Student: The target is UPF0435 protein BT9727_0383 from Bacillus thuringiensis subsp. konkukian.

Target sequence: MDLSVKSEENVEYMVEAIKEKLRMVNAGAMRAASFNEEMYEDLRDIYEHVMKRETFSISEMQAITEELGTLIKK

Starting minibinder: MSEAERERLKRRVLRNAVRIARALVGRAERLIEEGDEANLGEIEILLVGAGAVLQLAYEGVKFEEPEAYNEDAGEEFRAWRRSDRQ

Predicted complex (target, then binder):
């Protein structure tokens, strides 16, 4: 997967991976169509951070949750 | 670490989890009160995230996971995000 290329397929891949890793699989609003294209690099940065950690603190989870919420298209 | 210190750490983790979950739910509540249908996605993420925080805290206390106690990780994440955008 070449995430340097912006695409809806790459957004869907990253979003589904984040949902699984953070145990948020029931967040139906987290789908590729829900994210702004101009926030692609922000989403990728979050994805890379989430994927390299094995566990999370509760303060870290709060910060990630809040940022993901702000990336949702209005 | 003494048993008393261990119990203080566990209570601190649980207290922080409750505080953080209240903050996430509170933000979701404020968005609901605005009544703007465009906020529904963010509301769902905040509520599901609050549940994930509570689950993570319980598991952290049960298995004595040191990372659950890391109170600085959230601010480190926010600082990293600010610096990455500059």
């Amino acid at each position: 997967m070449d995430l340097s290329v912006k695409s809806e397929e790459n957004v869907e891949y990253m979003v589904e991976a984040i949902k699984e890793k953070l145990r948020m699989v029931n967040a139906g609003a987290m789908r590729a169509a829900s994210f702004n294209e101009e926030m692609y690099e922000d989403l990728r940065d979050i994805y890379e951070h989430v994927m390299k950690r094995e566990t999370f603190s509760i303060s870290e989870m709060q910060a990630i949750t809040e940022e993901l919420g702000t990336l949702i298209k209005k | 670490m003494s048993e008393a210190e261990r119990e203080r750490l566990k209570r601190r983790v649980l207290r922080n989890a409750v505080r953080i979950a209240r903050a996430l739910v509170g933000r979701a509540e404020r968005l609901i009160e605005e009544g703007d249908e465009a906020n529904l996605g963010e509301i769902e993420i905040l509520l599901v995230g609050a549940g994930a925080v509570l689950q993570l805290a319980y598991e952290g206390v049960k298995f004595e996971e040191p990372e659950a106690y890391n109170e600085d990780a959230g601010e480190e994440f926010r600082a990293w995000r600010r610096s990455d955008r500059q």

Tutor: All structures and binding outcomes here come from computation rather than measurement.

Student: Which direction does binding move with binder substitutions E44->K, A57->W and E67->L? E44 hydrogen-bonds to the target's backbone at G28 and A29, A57 grazes target I58, and E67 salt-bridges target R53.

Tutor: Downward, by prediction, so the starting design remains the parent, the one we build on. K44 only rests against target A29, while W57 and L67 find no lasting partner. Losing the glutamates' polar contacts is a plausible cause.

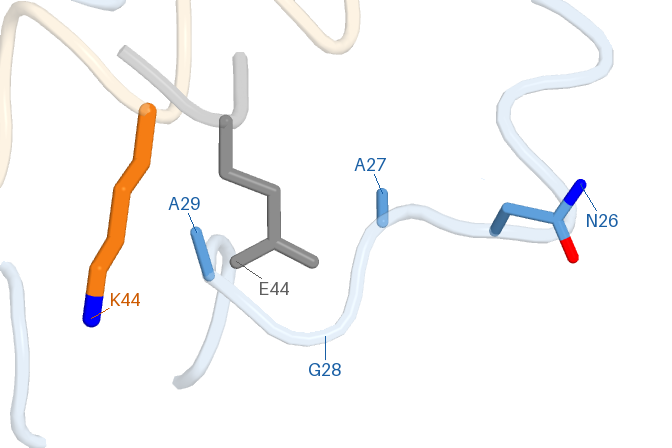
E44->K, with the old side chain gray, the new one orange, and target N26, A27, G28 and A29 blue. Dashes in these pictures mark polar contacts in a single prediction; some don't hold up in repeat predictions, and the text doesn't count them.

Student: Could A17->L, E42->T and A73->Q weaken the interaction? A17 brushes target I58, E42 lies against target G69, and A73 against target E60.

Tutor: Yes, they likely weaken it greatly. This candidate cannot be placed reliably on the target, so there are no contacts to explain why.

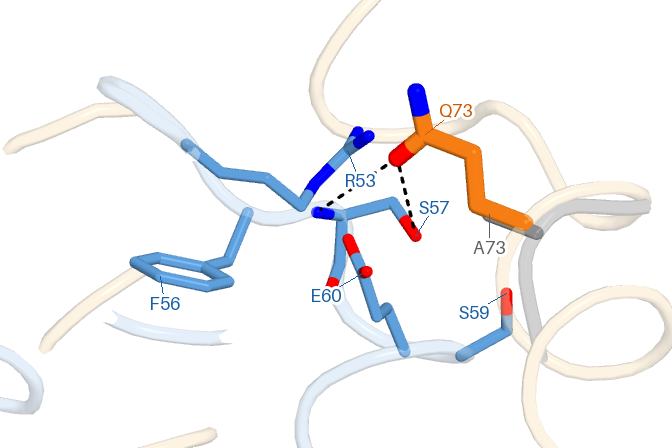
A73->Q, with target R53, S57 and E60.

Student: Any binding penalty from N16->R, R30->E and I45->L? N16 skims target I58, R30 has no stable contact, and I45, on helix 2, nestles among target M30, L68, G69 and I72.

Tutor: Yes, a predicted penalty. R16 reaches target I58 and E30 stays unengaged, while L45 keeps target M30 and L68 but loses G69 and I72. Isoleucine's shape may fit this hydrophobic patch better.

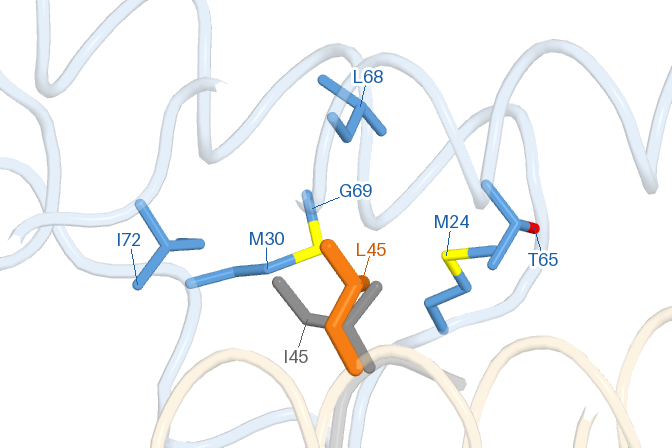
I45->L, with target M30, L68, G69 and I72.

Student: Characterise the binding outcome of A52->E, A73->D and D84->R. A52, on helix 2, grazes target L22 and M24. On helix 3, A73 touches target E60 and D84 sits near target D45.

Tutor: Improved binding is predicted, and this candidate becomes the parent. E52 salt-bridges target R23 and touches target M61. D73 hydrogen-bonds to target S57, despite the acidic target E60 nearby. R84 replaces repulsion from target D45 with a salt bridge. Better charge matching probably helps, though no substitution can be credited alone.

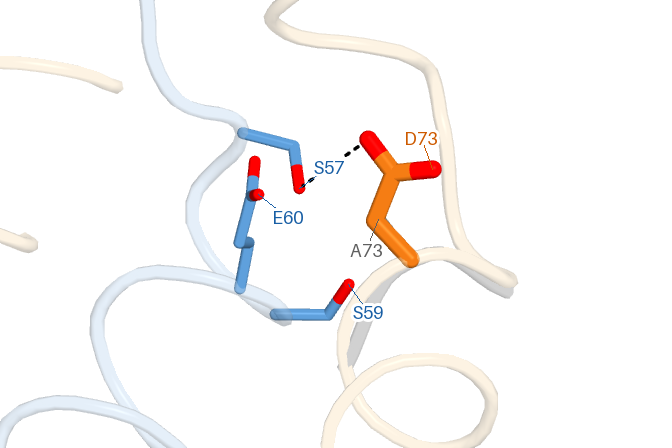
A73->D, with target S57, S59 and E60.

Student: What's the binding verdict on N16->L, I45->V and V53->L? N16 skims target I58, I45 covers the patch around target L68, and V53 meets target I58 and M61.

Tutor: Unfavorable: weaker predicted binding. L16 settles against target I58 and L53 adds target Q62, but V45 loses target A29, and E52's bridge to target R23 disappears. The added packing apparently fails to cover the losses.

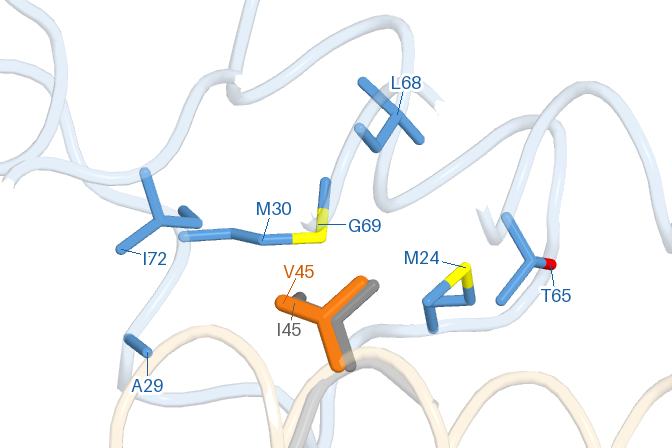
I45->V, with target A29, M30, L68 and I72.

Student: True or false: with N16->L, G49->P and G74->Y, the candidate no longer binds as well as the parent. N16 grazes target I58, G49 brushes target M24, M61 and T65, and G74's backbone hydrogen-bonds to target S59.

Tutor: True, it is predicted to bind far less well, and no trustworthy bound arrangement emerges. Proline might disrupt helix 2, or tyrosine might not fit where glycine approaches the target.

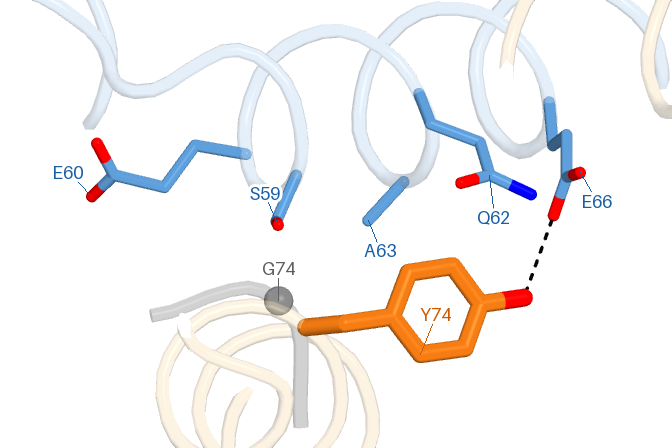
G74->Y, with target S59, E60, Q62 and A63.

Student: Which way does binding move with G49->L, V53->L and E67->D? G49 lies lightly by target M24, M61 and T65, V53 meets target I58 and M61, and E67 now touches target T55.

Tutor: Nowhere; the prediction stays about flat, and the parent stands. The binder shifts, putting L49 against target M24, M30 and T65, and L53 against target Q62 and T65. D67 just brushes target S57. Helix 1 trades old contacts for new ones, so gains and losses may cancel.

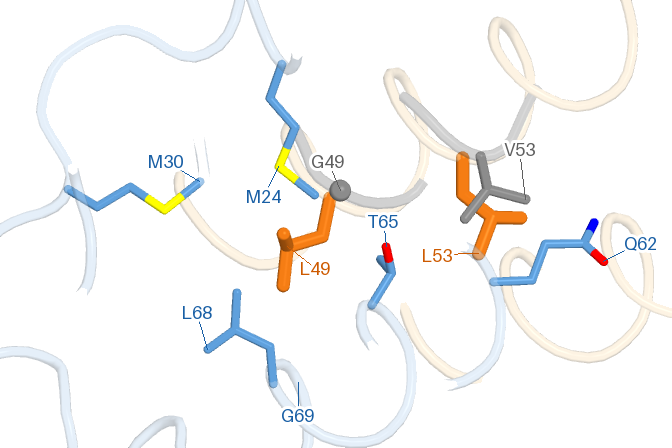
G49->L and V53->L, with the old binder laid onto the new pose beside target M24, M30, Q62 and T65.

Student: Could E44->Y, E71->L and F77->W weaken the interaction? E44 bonds to the backbone of target G28 and A29, E71 grazes target S59, and F77, on helix 3, sits among target H49, A63, I64 and E67.

Tutor: Yes, a large loss is expected. Y44 gives up those hydrogen bonds and L71 has no lasting contact. W77 reaches target I46 and V50 but leaves target E67. The lost bonds may matter, and tryptophan's bulk may unsettle the fit.

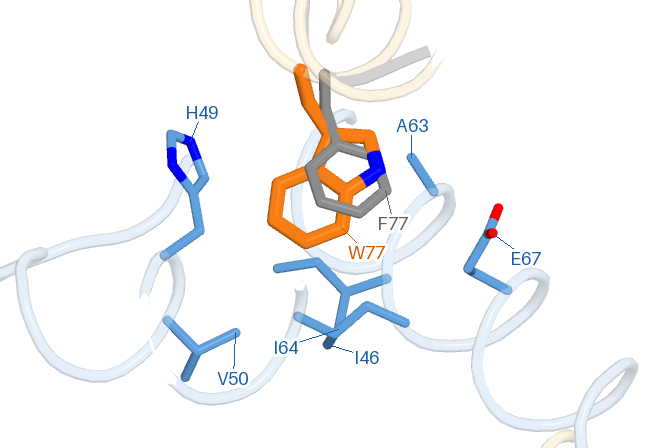
F77->W, with target I46, H49, V50, A63 and I64.

Student: Any binding penalty from R27->Q, E44->M and E52->I? R27, on helix 1, hardly reaches target E66 and T70, E44 holds the target's loop backbone, and E52 pairs with target R23.

Tutor: Probably a penalty, though the prediction is uncertain, and the parent stays. Q27 hydrogen-bonds to target E66, I52 lies against target M24 and M61, and M44 only skims target A29. These hydrophobic side chains cannot replace the glutamates' polar bonds, which may outweigh the gain.

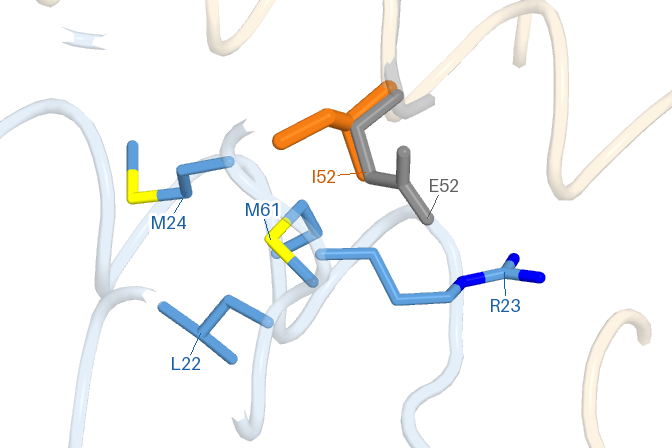
E52->I, with target R23, M24 and M61.

Student: Characterise the outcome of R27->Q, A68->V and D72->E. The old contacts are all faint: R27 with target E66 and T70, A68 with target I58, and D72 with target S59.

Tutor: Improved binding, as computed, making this the new parent. Q27 again hydrogen-bonds to target E66, this time with binder E44 and E52 intact, while V68 and E72 only graze the target. That bond is the likeliest explanation, although it is not tested alone.

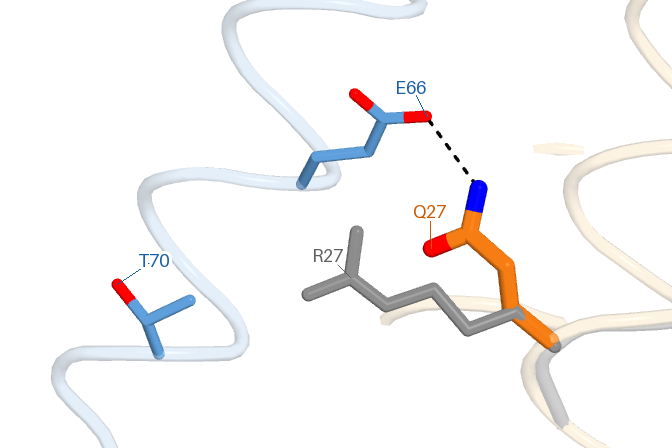
R27->Q, with target E66 and T70.

Student: What's the verdict on G26->E, V48->A and E65->D? Binder G26 and E65 have no stable partners, and V48 rests on target M24 and A27.

Tutor: Indifferent: no real predicted change, so the parent is kept. A48 still touches target M24, E26 stays free, and D65 brushes target T55. Valine's extra reach to target A27 seems dispensable.

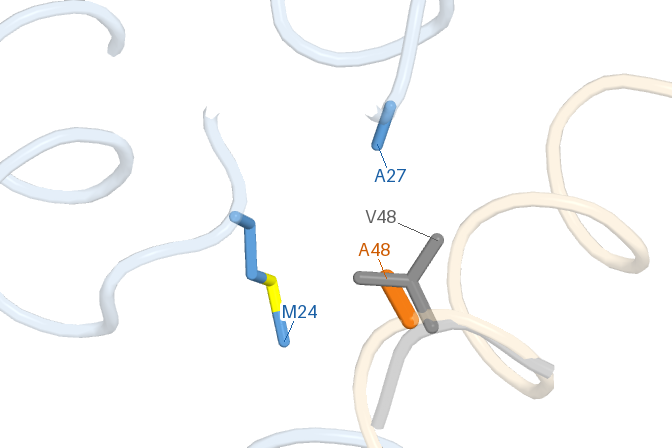
V48->A, with target M24 and A27.

Student: True or false: with A23->E, P66->E and Y69->F, the candidate binds less well than the parent. A23, on helix 1, grazes target Q62, while binder loop residues P66 and Y69 make no lasting contact.

Tutor: False; it should bind slightly better, and it becomes the parent. E23 hydrogen-bonds to target Q62, F69 leans on target I58, and V68 gains a backbone-to-backbone hydrogen bond with that same isoleucine. Binder E66 stays free. The new bond from helix 1 and a better-seated loop may both contribute.

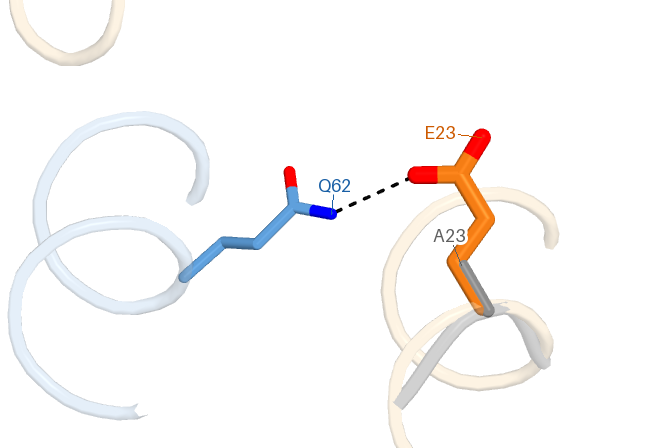
A23->E, with target Q62.

Student: Which direction does binding move with Q27->K, E59->W and R84->H? Q27 hydrogen-bonds to target E66, E59 salt-bridges target R23, and R84 salt-bridges target D45.

Tutor: Downward, in the prediction. K27 gains a salt bridge to target E66, but W59 loses contact, H84 only hydrogen-bonds to target D45, and E52 also loses its bridge to target R23. The broken charge pairs probably outweigh the new one.

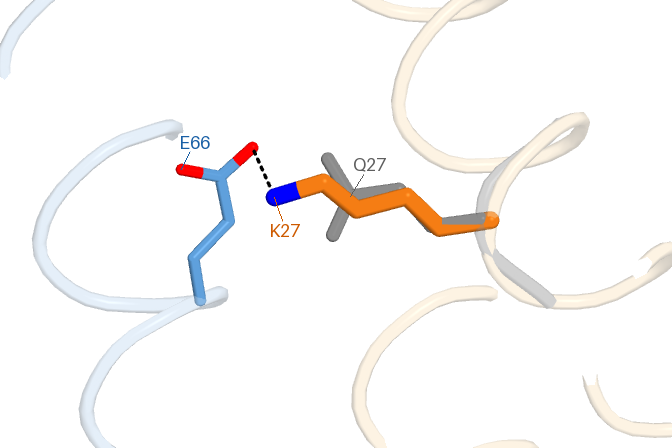
Q27->K, with target E66.

Student: Could Q27->N, G49->L and V68->M weaken the interaction? Q27 bonds to target E66, G49 skims target M24, M61 and T65, and V68 pairs backbones with target I58.

Tutor: Yes, they likely weaken it. N27, perhaps too short, loses target E66. M68 keeps the backbone bond, and L49 meets target M24, M30, T65 and L68. As with the earlier G49->L, the binder shifts, and here its E23 and L24 lose their hold on target Q62. Leucine may need more room than the parent's arrangement offers.

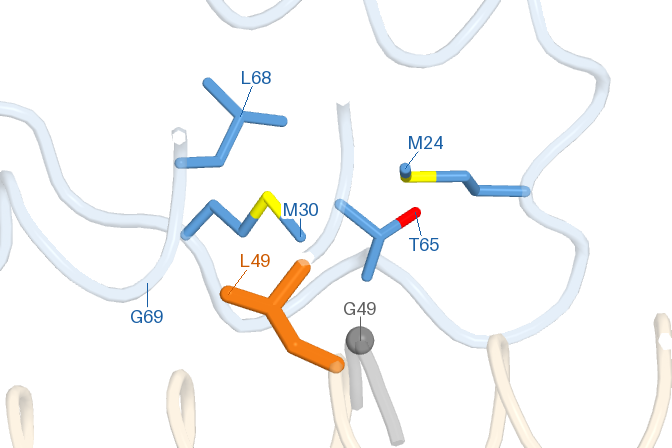
G49->L, with the old binder laid onto the new pose beside target M24, M30, T65 and L68.

Student: Any binding penalty from A38->D, L56->I and D73->A? A38 touches target K74, L56 touches target M61, and D73 now bonds to target R53 and S57, near target E60.

Tutor: None predicted, and no bonus either, so the parent holds. D38 still touches target K74, I56 adds target F56 and I58, and A73 keeps only target E60. Binder E67 takes over the salt bridge to target R53, which may help offset losing D73.

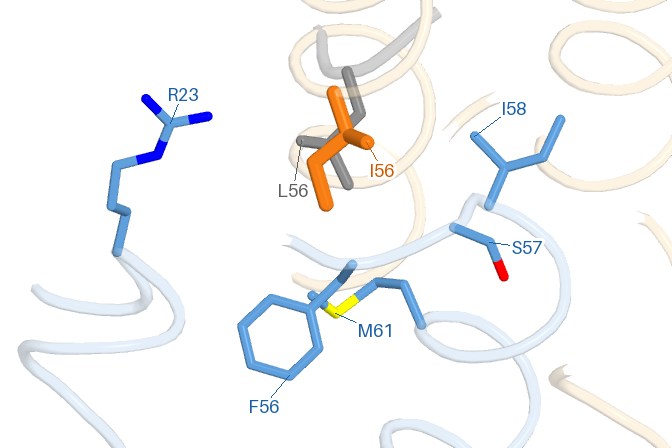
L56->I, with target F56, I58 and M61.

Student: Characterise the outcome of A38->D, E44->T and R81->N. A38 touches target K74, E44 bonds to the target's loop backbone, and R81, on helix 3, salt-bridges target D42, D45 and E67.

Tutor: Severely impaired binding is predicted. D38 keeps target K74, T44 merely rests on target A29, and N81 hydrogen-bonds to target E67 without any salt bridges. Since A38->D also appears in a neutral candidate, the losses at binder positions 44 and 81 are the likelier causes.

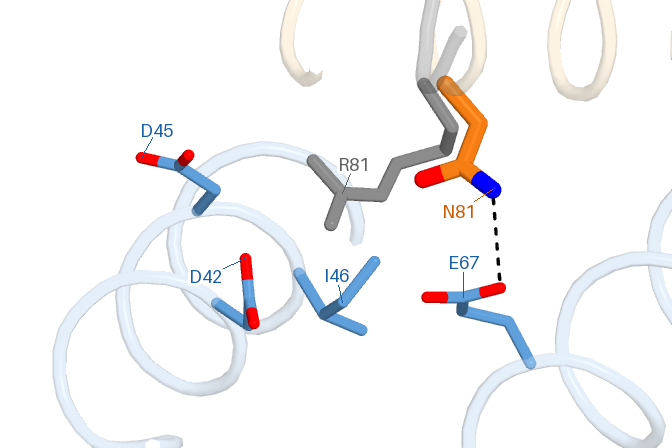
R81->N, with target D42, D45 and E67.

Student: Which design comes out best overall?

Tutor: The parent carrying A23->E, R27->Q, A52->E, P66->E, A68->V, Y69->F, D72->E, A73->D and D84->R. It is predicted to bind far better than the start, with a confidently modelled interface.

Its sequence: MSEAERERLKRRVLRNAVRIARELVGQAERLIEEGDEANLGEIEILLVGAGEVLQLAYEGVKFEEEEVFNEEDGEEFRAWRRSRRQ

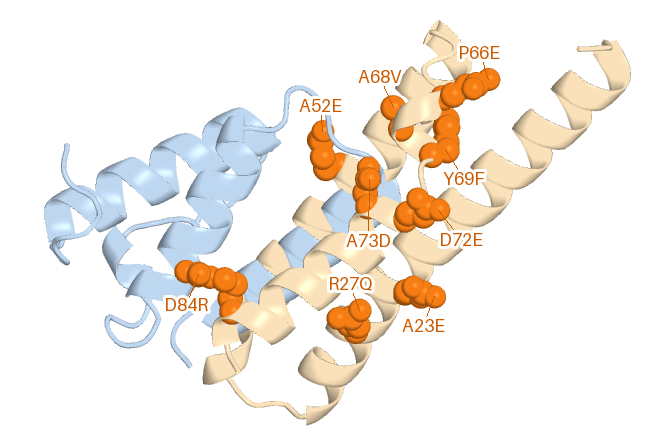
The whole final complex, with the target pale blue, the binder pale orange, and side chains that differ from the start as orange spheres.

Student: What does this target want from a binder?

Tutor: The predictions favor matched charges around a snug hydrophobic center, though grouped substitutions make each position's role an inference. Arginines at binder positions 81, 84 and 85 suit the acidic patch of target D42, D45 and E67, while glutamates at 52 and 59 suit target R23. For hydrogen bonds, they favor E44 at the backbone of target G28 and A29, Q27 at target E66 and, more tentatively, E23 at target Q62.

The modelled packing rests on I45 against target M30, L68 and I72, and F77 against target H49, A63 and I64. Hydrophobic binder residues I20, L24, V53 and F69 cover the target stretch from I58 to E66. Binder positions 38, 48, 56 and 73 appear more forgiving.

The predictions disfavor candidates that replace E44, reshape I45, enlarge F77 or sacrifice salt bridges to target R23 and the acidic patch. They also favor keeping glycine at binder positions 49 and 74, since extra bulk brings no predicted gain in these candidates, even where it adds contacts.